Engineer: The target is a putative membrane protein from Phyllobacterium: MEKILLMIAIDYHEQARAEVARLVLSCTRLKAAGVDTELLDKRLETAREVERCIRDEMLRCPTEYIENAAAKVVHLRRTFTQDHATSEAGGR

The starting design is a 91-residue minibinder: MKKEEKEKFKEVIKEIKEAIKDLSKENDPFSKKIIKIYKELIKEIEKGGFNLKQPLEVDTKMNKLLNSYPGDMSERRYVFFKILMKLLRKL

The predicted pose of the binder on its target:
Amino acid sequence: MEKILLMIAIDYHEQARAEVARLVLSCTRLKAAGVDTELLDKRLETAREVERCIRDEMLRCPTEYIENAAAKVVHLRRTFTQDHATSEAGGR
Amino acid sequence: MKKEEKEKFKEVIKEIKEAIKDLSKENDPFSKKIIKIYKELIKEIEKGGFNLKQPLEVDTKMNKLLNSYPGDMSERRYVFFKILMKLLRKL
């Protein structure tokens, strides 16, 4: 049960992160083109809140077994690497 | 009929019914499909003998539906995620 809860939470967290990334790209492109993005900005704000809420739920998943704790750390390390690479790649 | 089993899932069923109520306000075919999946889930819970199989099948069905929509489904996916996690924690 502990592993299944964590796997589902990680999967939903990955989906939420992908949606935030897509909205960031859309907002950036439209702003560069001078298009009003007010509606898209609100959707991005909602998507960011959803991502944070799912992340919090995932962190609350019980990890009493060492394998599940390791899987949570691997996922978190991957998200940090992705976030850091995206910020630096902003100039690339 | 089992009183203790019904009590176990009472809060989750209430949350599913709230999600159905909110979706009913939209009155569009896509929201109706989501409602149908939620109603199937309630029916499976009320049947008794609820185990890991039913929520995982519903998860697959719900994600197929939500992924087929070209727009943003973030809030609807999150509402289902919360219900799914609560349901699995009760097992």

How does it sit?

Analyst: Every structure and outcome here is computed, not measured. The binder's fourth helix lies against the target's helices. Its Phe81 packs among target Ala9, Tyr12, Ile54 and Glu57, flanked by binder Arg77, Tyr78, Leu84 and Met85. From the third helix, Asp59 and Asn63 hydrogen-bond to target Tyr12.

Engineer: What does Asp59Lys do to the binder?

Analyst: Predicted affinity is much lower. Lysine packs against target Ile4, both hydrogen bonds to target Tyr12 disappear, and the binder shifts. We keep the starting design as the working design.

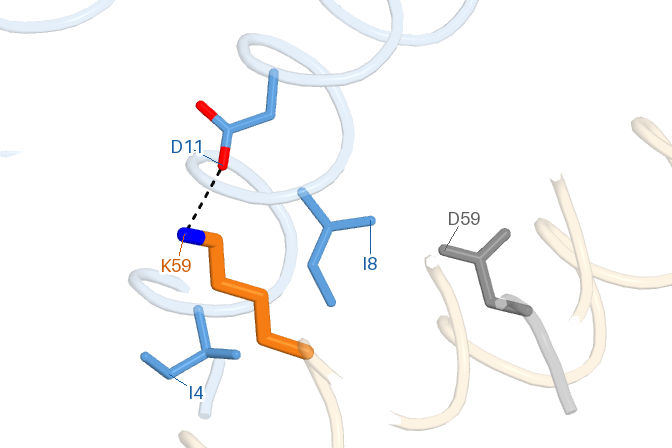
Asp59Lys, with the old binder overlaid on the new pose, shows the old side chain in gray, the new in orange, and target Ile4, Ile8 and Asp11 in blue. Here and below, any dashes link polar atoms that lie close in one sampled model; the text follows the consensus of the predictions, so the two can differ.

Engineer: And Lys47Ser with Arg89Lys?

Analyst: The score is essentially unchanged. Position 47, in the second helix, makes no lasting target contact. In the fourth, Lys89 still touches target Leu5 but lacks arginine's salt bridge to Glu57. Neither change is kept.

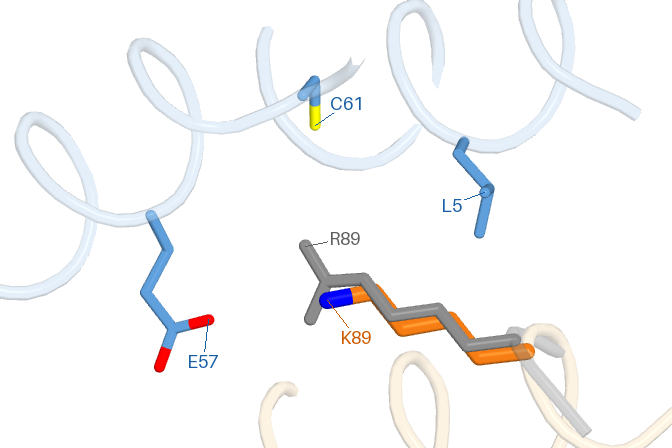
Arg89Lys is shown with target Leu5, Glu57 and Cys61.

Engineer: What about Asp59Ser?

Analyst: It is predicted to impair binding. Serine preserves the hydrogen bond to target Tyr12, and packing is added elsewhere, so the contacts don't explain the loss.

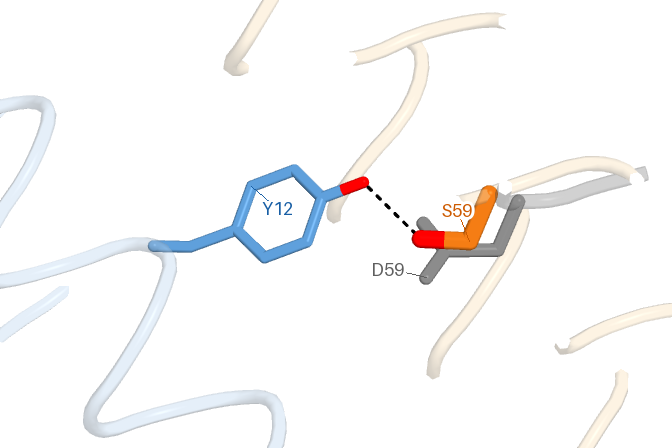
Asp59Ser appears beside target Tyr12.

Engineer: Suppose we combine Leu56Glu, Asp59Leu, Asn63Ser and Tyr78Lys.

Analyst: That is a large predicted loss, with no reliable placement on the target. The changes alter both third-helix partners of target Tyr12 and put charges at positions that faced hydrophobic residues. Any of them could contribute.

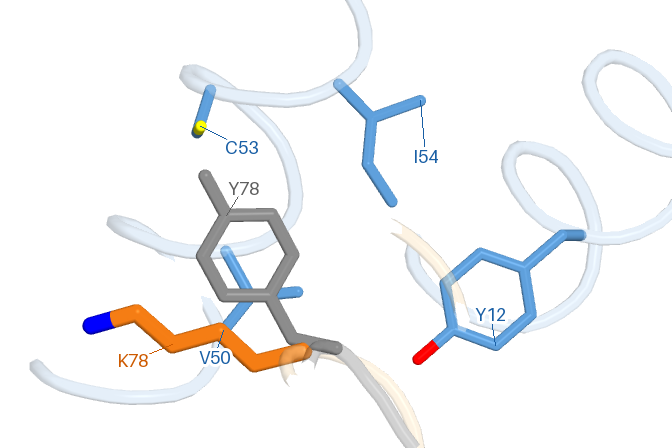
Tyr78Lys is drawn with target Tyr12, Val50, Cys53 and Ile54.

Engineer: How does Leu56Met fare?

Analyst: It is level by the score. This third-helix leucine only grazes target Ile4 and Ile8. Methionine settles against Ile8, but binder Leu52 loses target Met1, perhaps an even trade. Leucine stays.

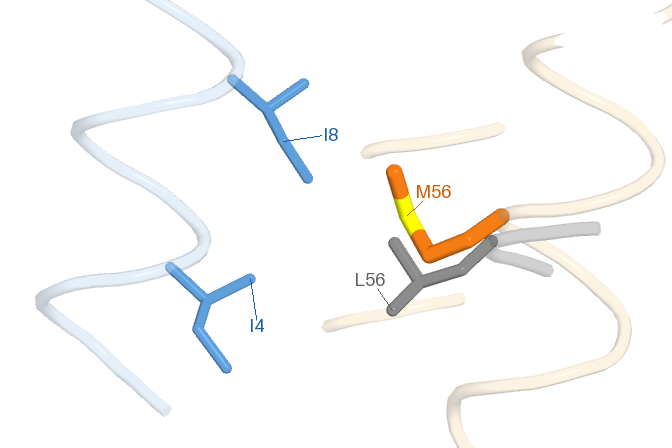
Leu56Met appears with target Ile4 and Ile8.

Engineer: And Ser74Val with Arg77Pro, in the fourth helix?

Analyst: Predicted affinity hardly moves. Proline gives up arginine's packing on target Tyr12 and Gln15 and its hydrogen bond to Gln15. However, valine packs against target Thr46, Ala47 and Val50, while binder Asp72 gains polar contacts with target Arg22 and Arg43. These effects may cancel, and the pair is set aside.

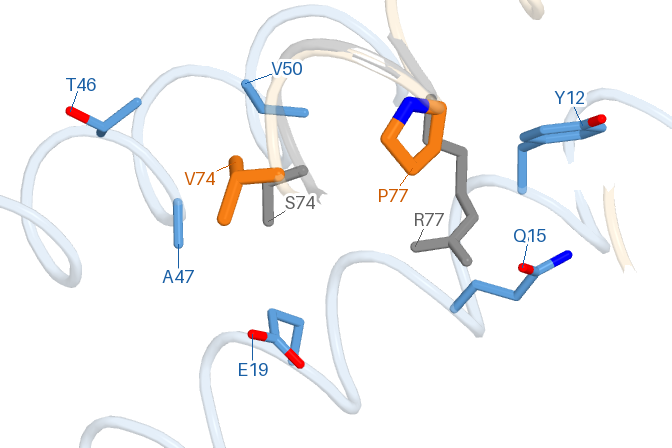
Ser74Val and Arg77Pro are shown with target Tyr12, Gln15, Glu19, Thr46, Ala47 and Val50.

Engineer: What does Arg89Lys do alone?

Analyst: It is expected to bind about equally well. The salt bridge to target Glu57 goes again while Leu5 packing remains, suggesting that the bridge adds little. The working design stands.

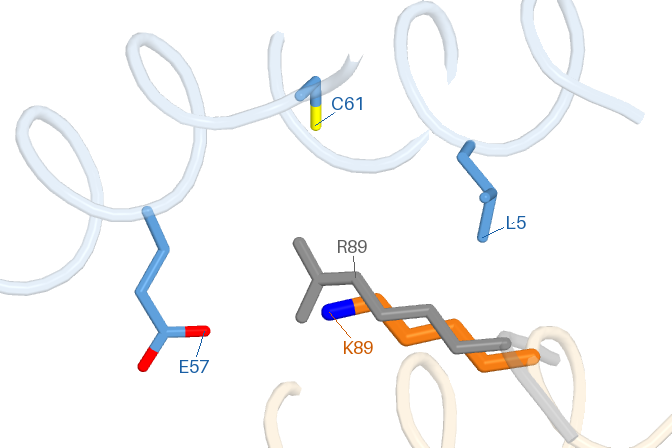
Target Leu5, Glu57 and Cys61 are drawn around Arg89Lys.

Engineer: What about Leu52Gly, Arg77Lys, Phe80Leu and Phe81Tyr?

Analyst: This design is far inferior by the score, and its pose is uncertain. Glycine removes a loop side chain that rested on target Met1 and Ile4, and tyrosine adds a hydroxyl at a closely packed position. Either might hurt, but the four changes aren't separated.

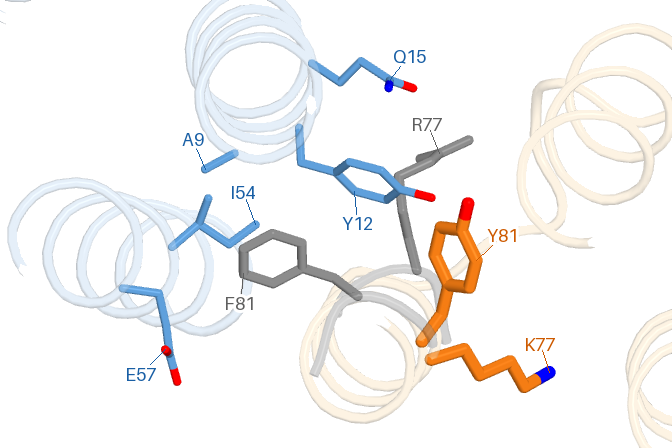
Phe81Tyr and Arg77Lys are overlaid on the earlier pose, with target Ala9, Tyr12, Gln15, Ile54 and Glu57.

Engineer: And Tyr78Lys by itself?

Analyst: Predicted binding is about the same. Lysine retains packing on target Val50 and Cys53, though not Ile54, so its hydrocarbon stem may partly replace the ring. It isn't kept, but alone it cannot explain the earlier combination's loss.

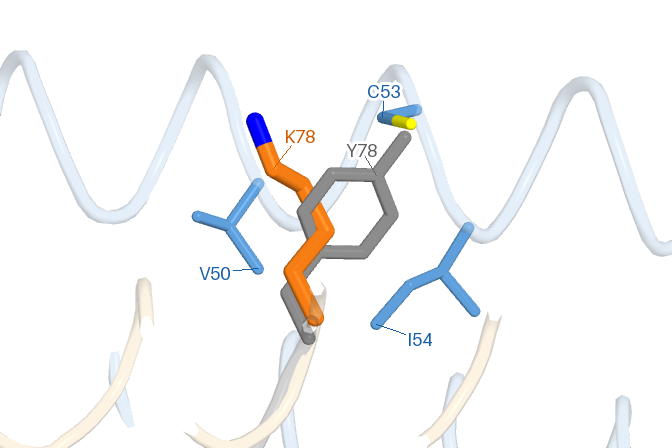
Tyr78Lys appears with target Val50, Cys53 and Ile54.

Engineer: How about Asp72Ala, Phe81Trp, Lys82Ser and Leu88Phe?

Analyst: That is expected to be a much weaker binder, with no dependable pose. Removing the loop's Asp72 could ease repulsion from target Glu19, and Lys82 had no stable contact. The larger side chains at 81 and 88 may fit poorly, though the cause is unresolved.

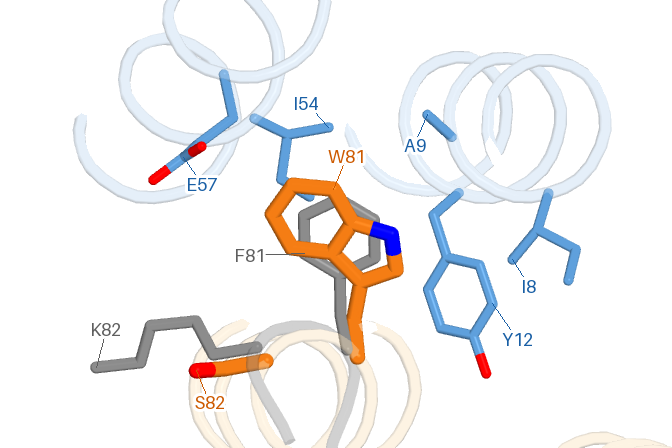
Phe81Trp and Lys82Ser are drawn with target Ile8, Ala9, Tyr12, Ile54 and Glu57.

Engineer: What happens with Phe80Met and Phe81Arg?

Analyst: Predicted affinity is far lower, and no trustworthy pose emerges. Phe80 only brushed target Tyr12, whereas Phe81 sat centrally. Burying a charge there is a plausible cause, although both rings go together.

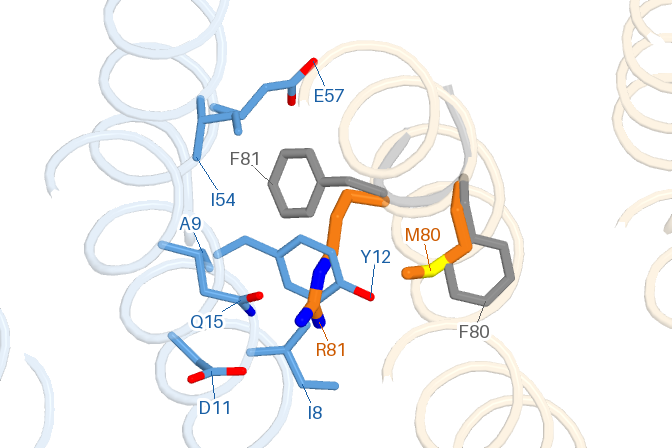
Phe81Arg and Phe80Met are overlaid on the earlier pose, with target residues including Ala9, Tyr12, Ile54 and Glu57.

Engineer: And Leu88Phe alone, late in the fourth helix?

Analyst: It gives a predicted loss. Leucine packed on target Leu5, while phenylalanine also reaches Met1, Ile4 and Ile8. The wider contact doesn't account for the result.

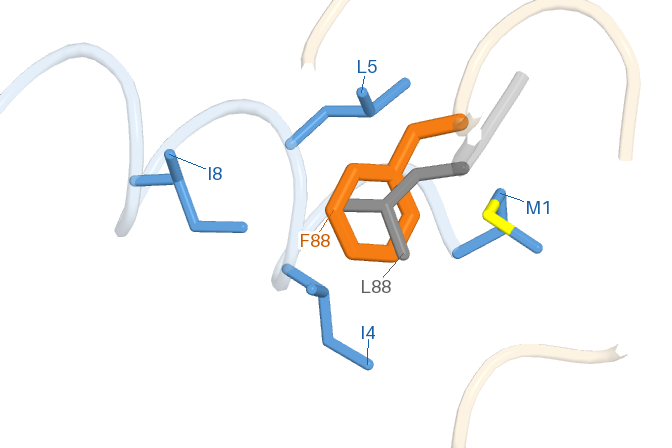
Leu88Phe is shown with target Met1, Ile4, Leu5 and Ile8.

Engineer: What about Leu23Ala, Asn27Gly, Arg76Ala and Arg89Lys?

Analyst: Together they are predicted to improve binding, and this becomes the working design. The first three, in the first helix, a loop and the fourth helix, have no lasting target contact before or after. Lys89 loses the salt bridge and only skims target Leu5. Elsewhere, binder Phe30 meets target Arg43, binder Pro55 and Leu56 replace Leu52 against target Ile4, and Asp59 releases target Tyr12. The benefit may be indirect, and no single change can be credited.

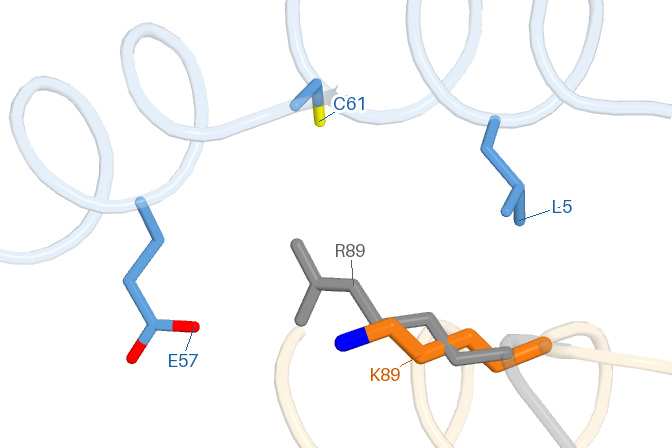
Arg89Lys appears alongside target Leu5, Glu57 and Cys61.

Engineer: What does Asp59Lys do on this background?

Analyst: Predicted affinity is higher, so it is kept. Here Asp59 was packing on target Ile8, close to the negative target Asp11. Lysine retains that packing and replaces repulsion with a salt bridge, while binder Asn63 gains a hydrogen bond to target Tyr12. In the starting design, the same change cost hydrogen bonds and formed no such bridge, which may explain the reversal.

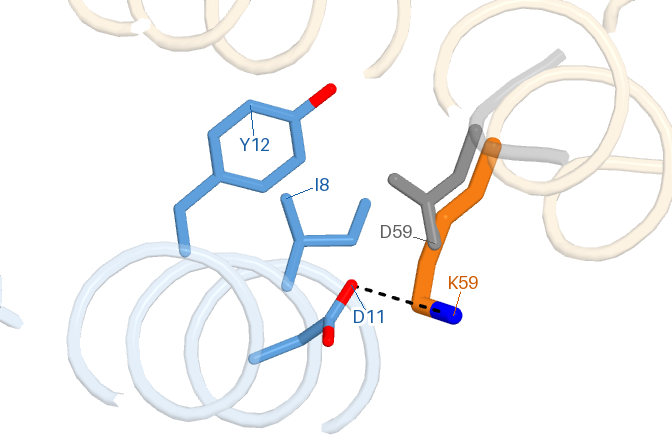
Asp59Lys is drawn with target Ile8, Asp11 and Tyr12.

Engineer: And Phe30Tyr with Leu88Met?

Analyst: The pair brings a predicted gain and joins the working design. Both old side chains were making only glancing contact. Tyr30, in the second helix, now packs against target Arg43, and flexible Met88 against target Ile4 and Ile8. Binder Ser74 also gains a backbone hydrogen bond with target Glu19. Either change, or both, could be responsible.

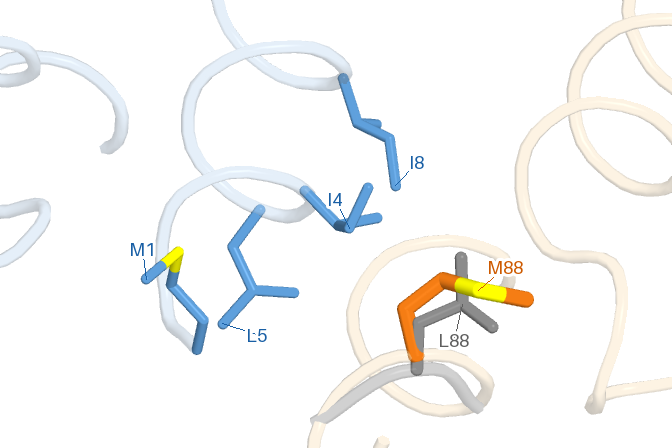
Leu88Met appears with target Met1, Ile4, Leu5 and Ile8.

Engineer: How do Leu56Ile, Leu66Ala, Ser74Ile and Met88Ile fare?

Analyst: They are predicted to impair binding severely and are dropped. Positions 56 and 66 lose their faint contacts. Ile74 still packs but lacks serine's hydrogen bonds to target Glu19, and Ile88 trades target Ile4 for Leu5. Binder Tyr30 and Asn63 also lose target Arg43 and Tyr12, respectively. The missing hydrogen bonds may matter, although valine at 74 was tolerated in an earlier pairing.

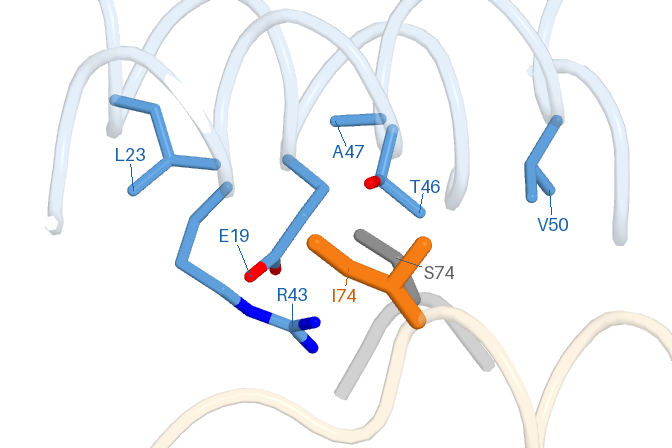
Ser74Ile is shown with target Glu19, Leu23, Arg43, Thr46, Ala47 and Val50.

Engineer: Which design is best overall?

Analyst: The one carrying Leu23Ala, Asn27Gly, Phe30Tyr, Asp59Lys, Arg76Ala, Leu88Met and Arg89Lys. It is far superior to the start by the score, with a confidently predicted interface: MKKEEKEKFKEVIKEIKEAIKDASKEGDPYSKKIIKIYKELIKEIEKGGFNLKQPLEVKTKMNKLLNSYPGDMSEARYVFFKILMKLMKKL

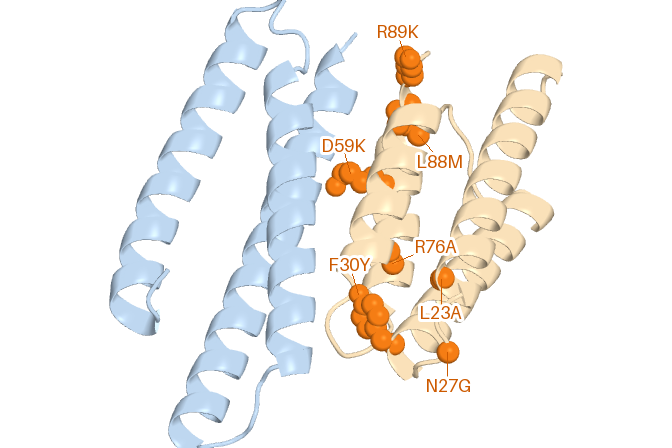
The final complex shows the target in pale blue and the binder in pale orange, with side chains that differ from the start as orange spheres.

Engineer: So what does this target want from a binder?

Analyst: The predictions favor a hydrophobic helix face over target Ile4, Leu5, Ile8, Tyr12 and Ile54, supplied by binder Phe81, Leu84, Met85 and Met88. Phenylalanine looks safest at 81, since every design replacing it scores far lower, though always with other changes present. Binder positions 78 and 89 tolerate lysine.

Around that core, they favor binder Lys59 where it can reach target Asp11, Asn63 hydrogen-bonding to target Tyr12 and Gln15, a small polar Ser74 beside target Glu19, and Tyr30 against target Arg43. They argue against serine at 59 and phenylalanine at 88, at least in the starting design, and against assuming that extra contact helps or that a change behaves alike in every background.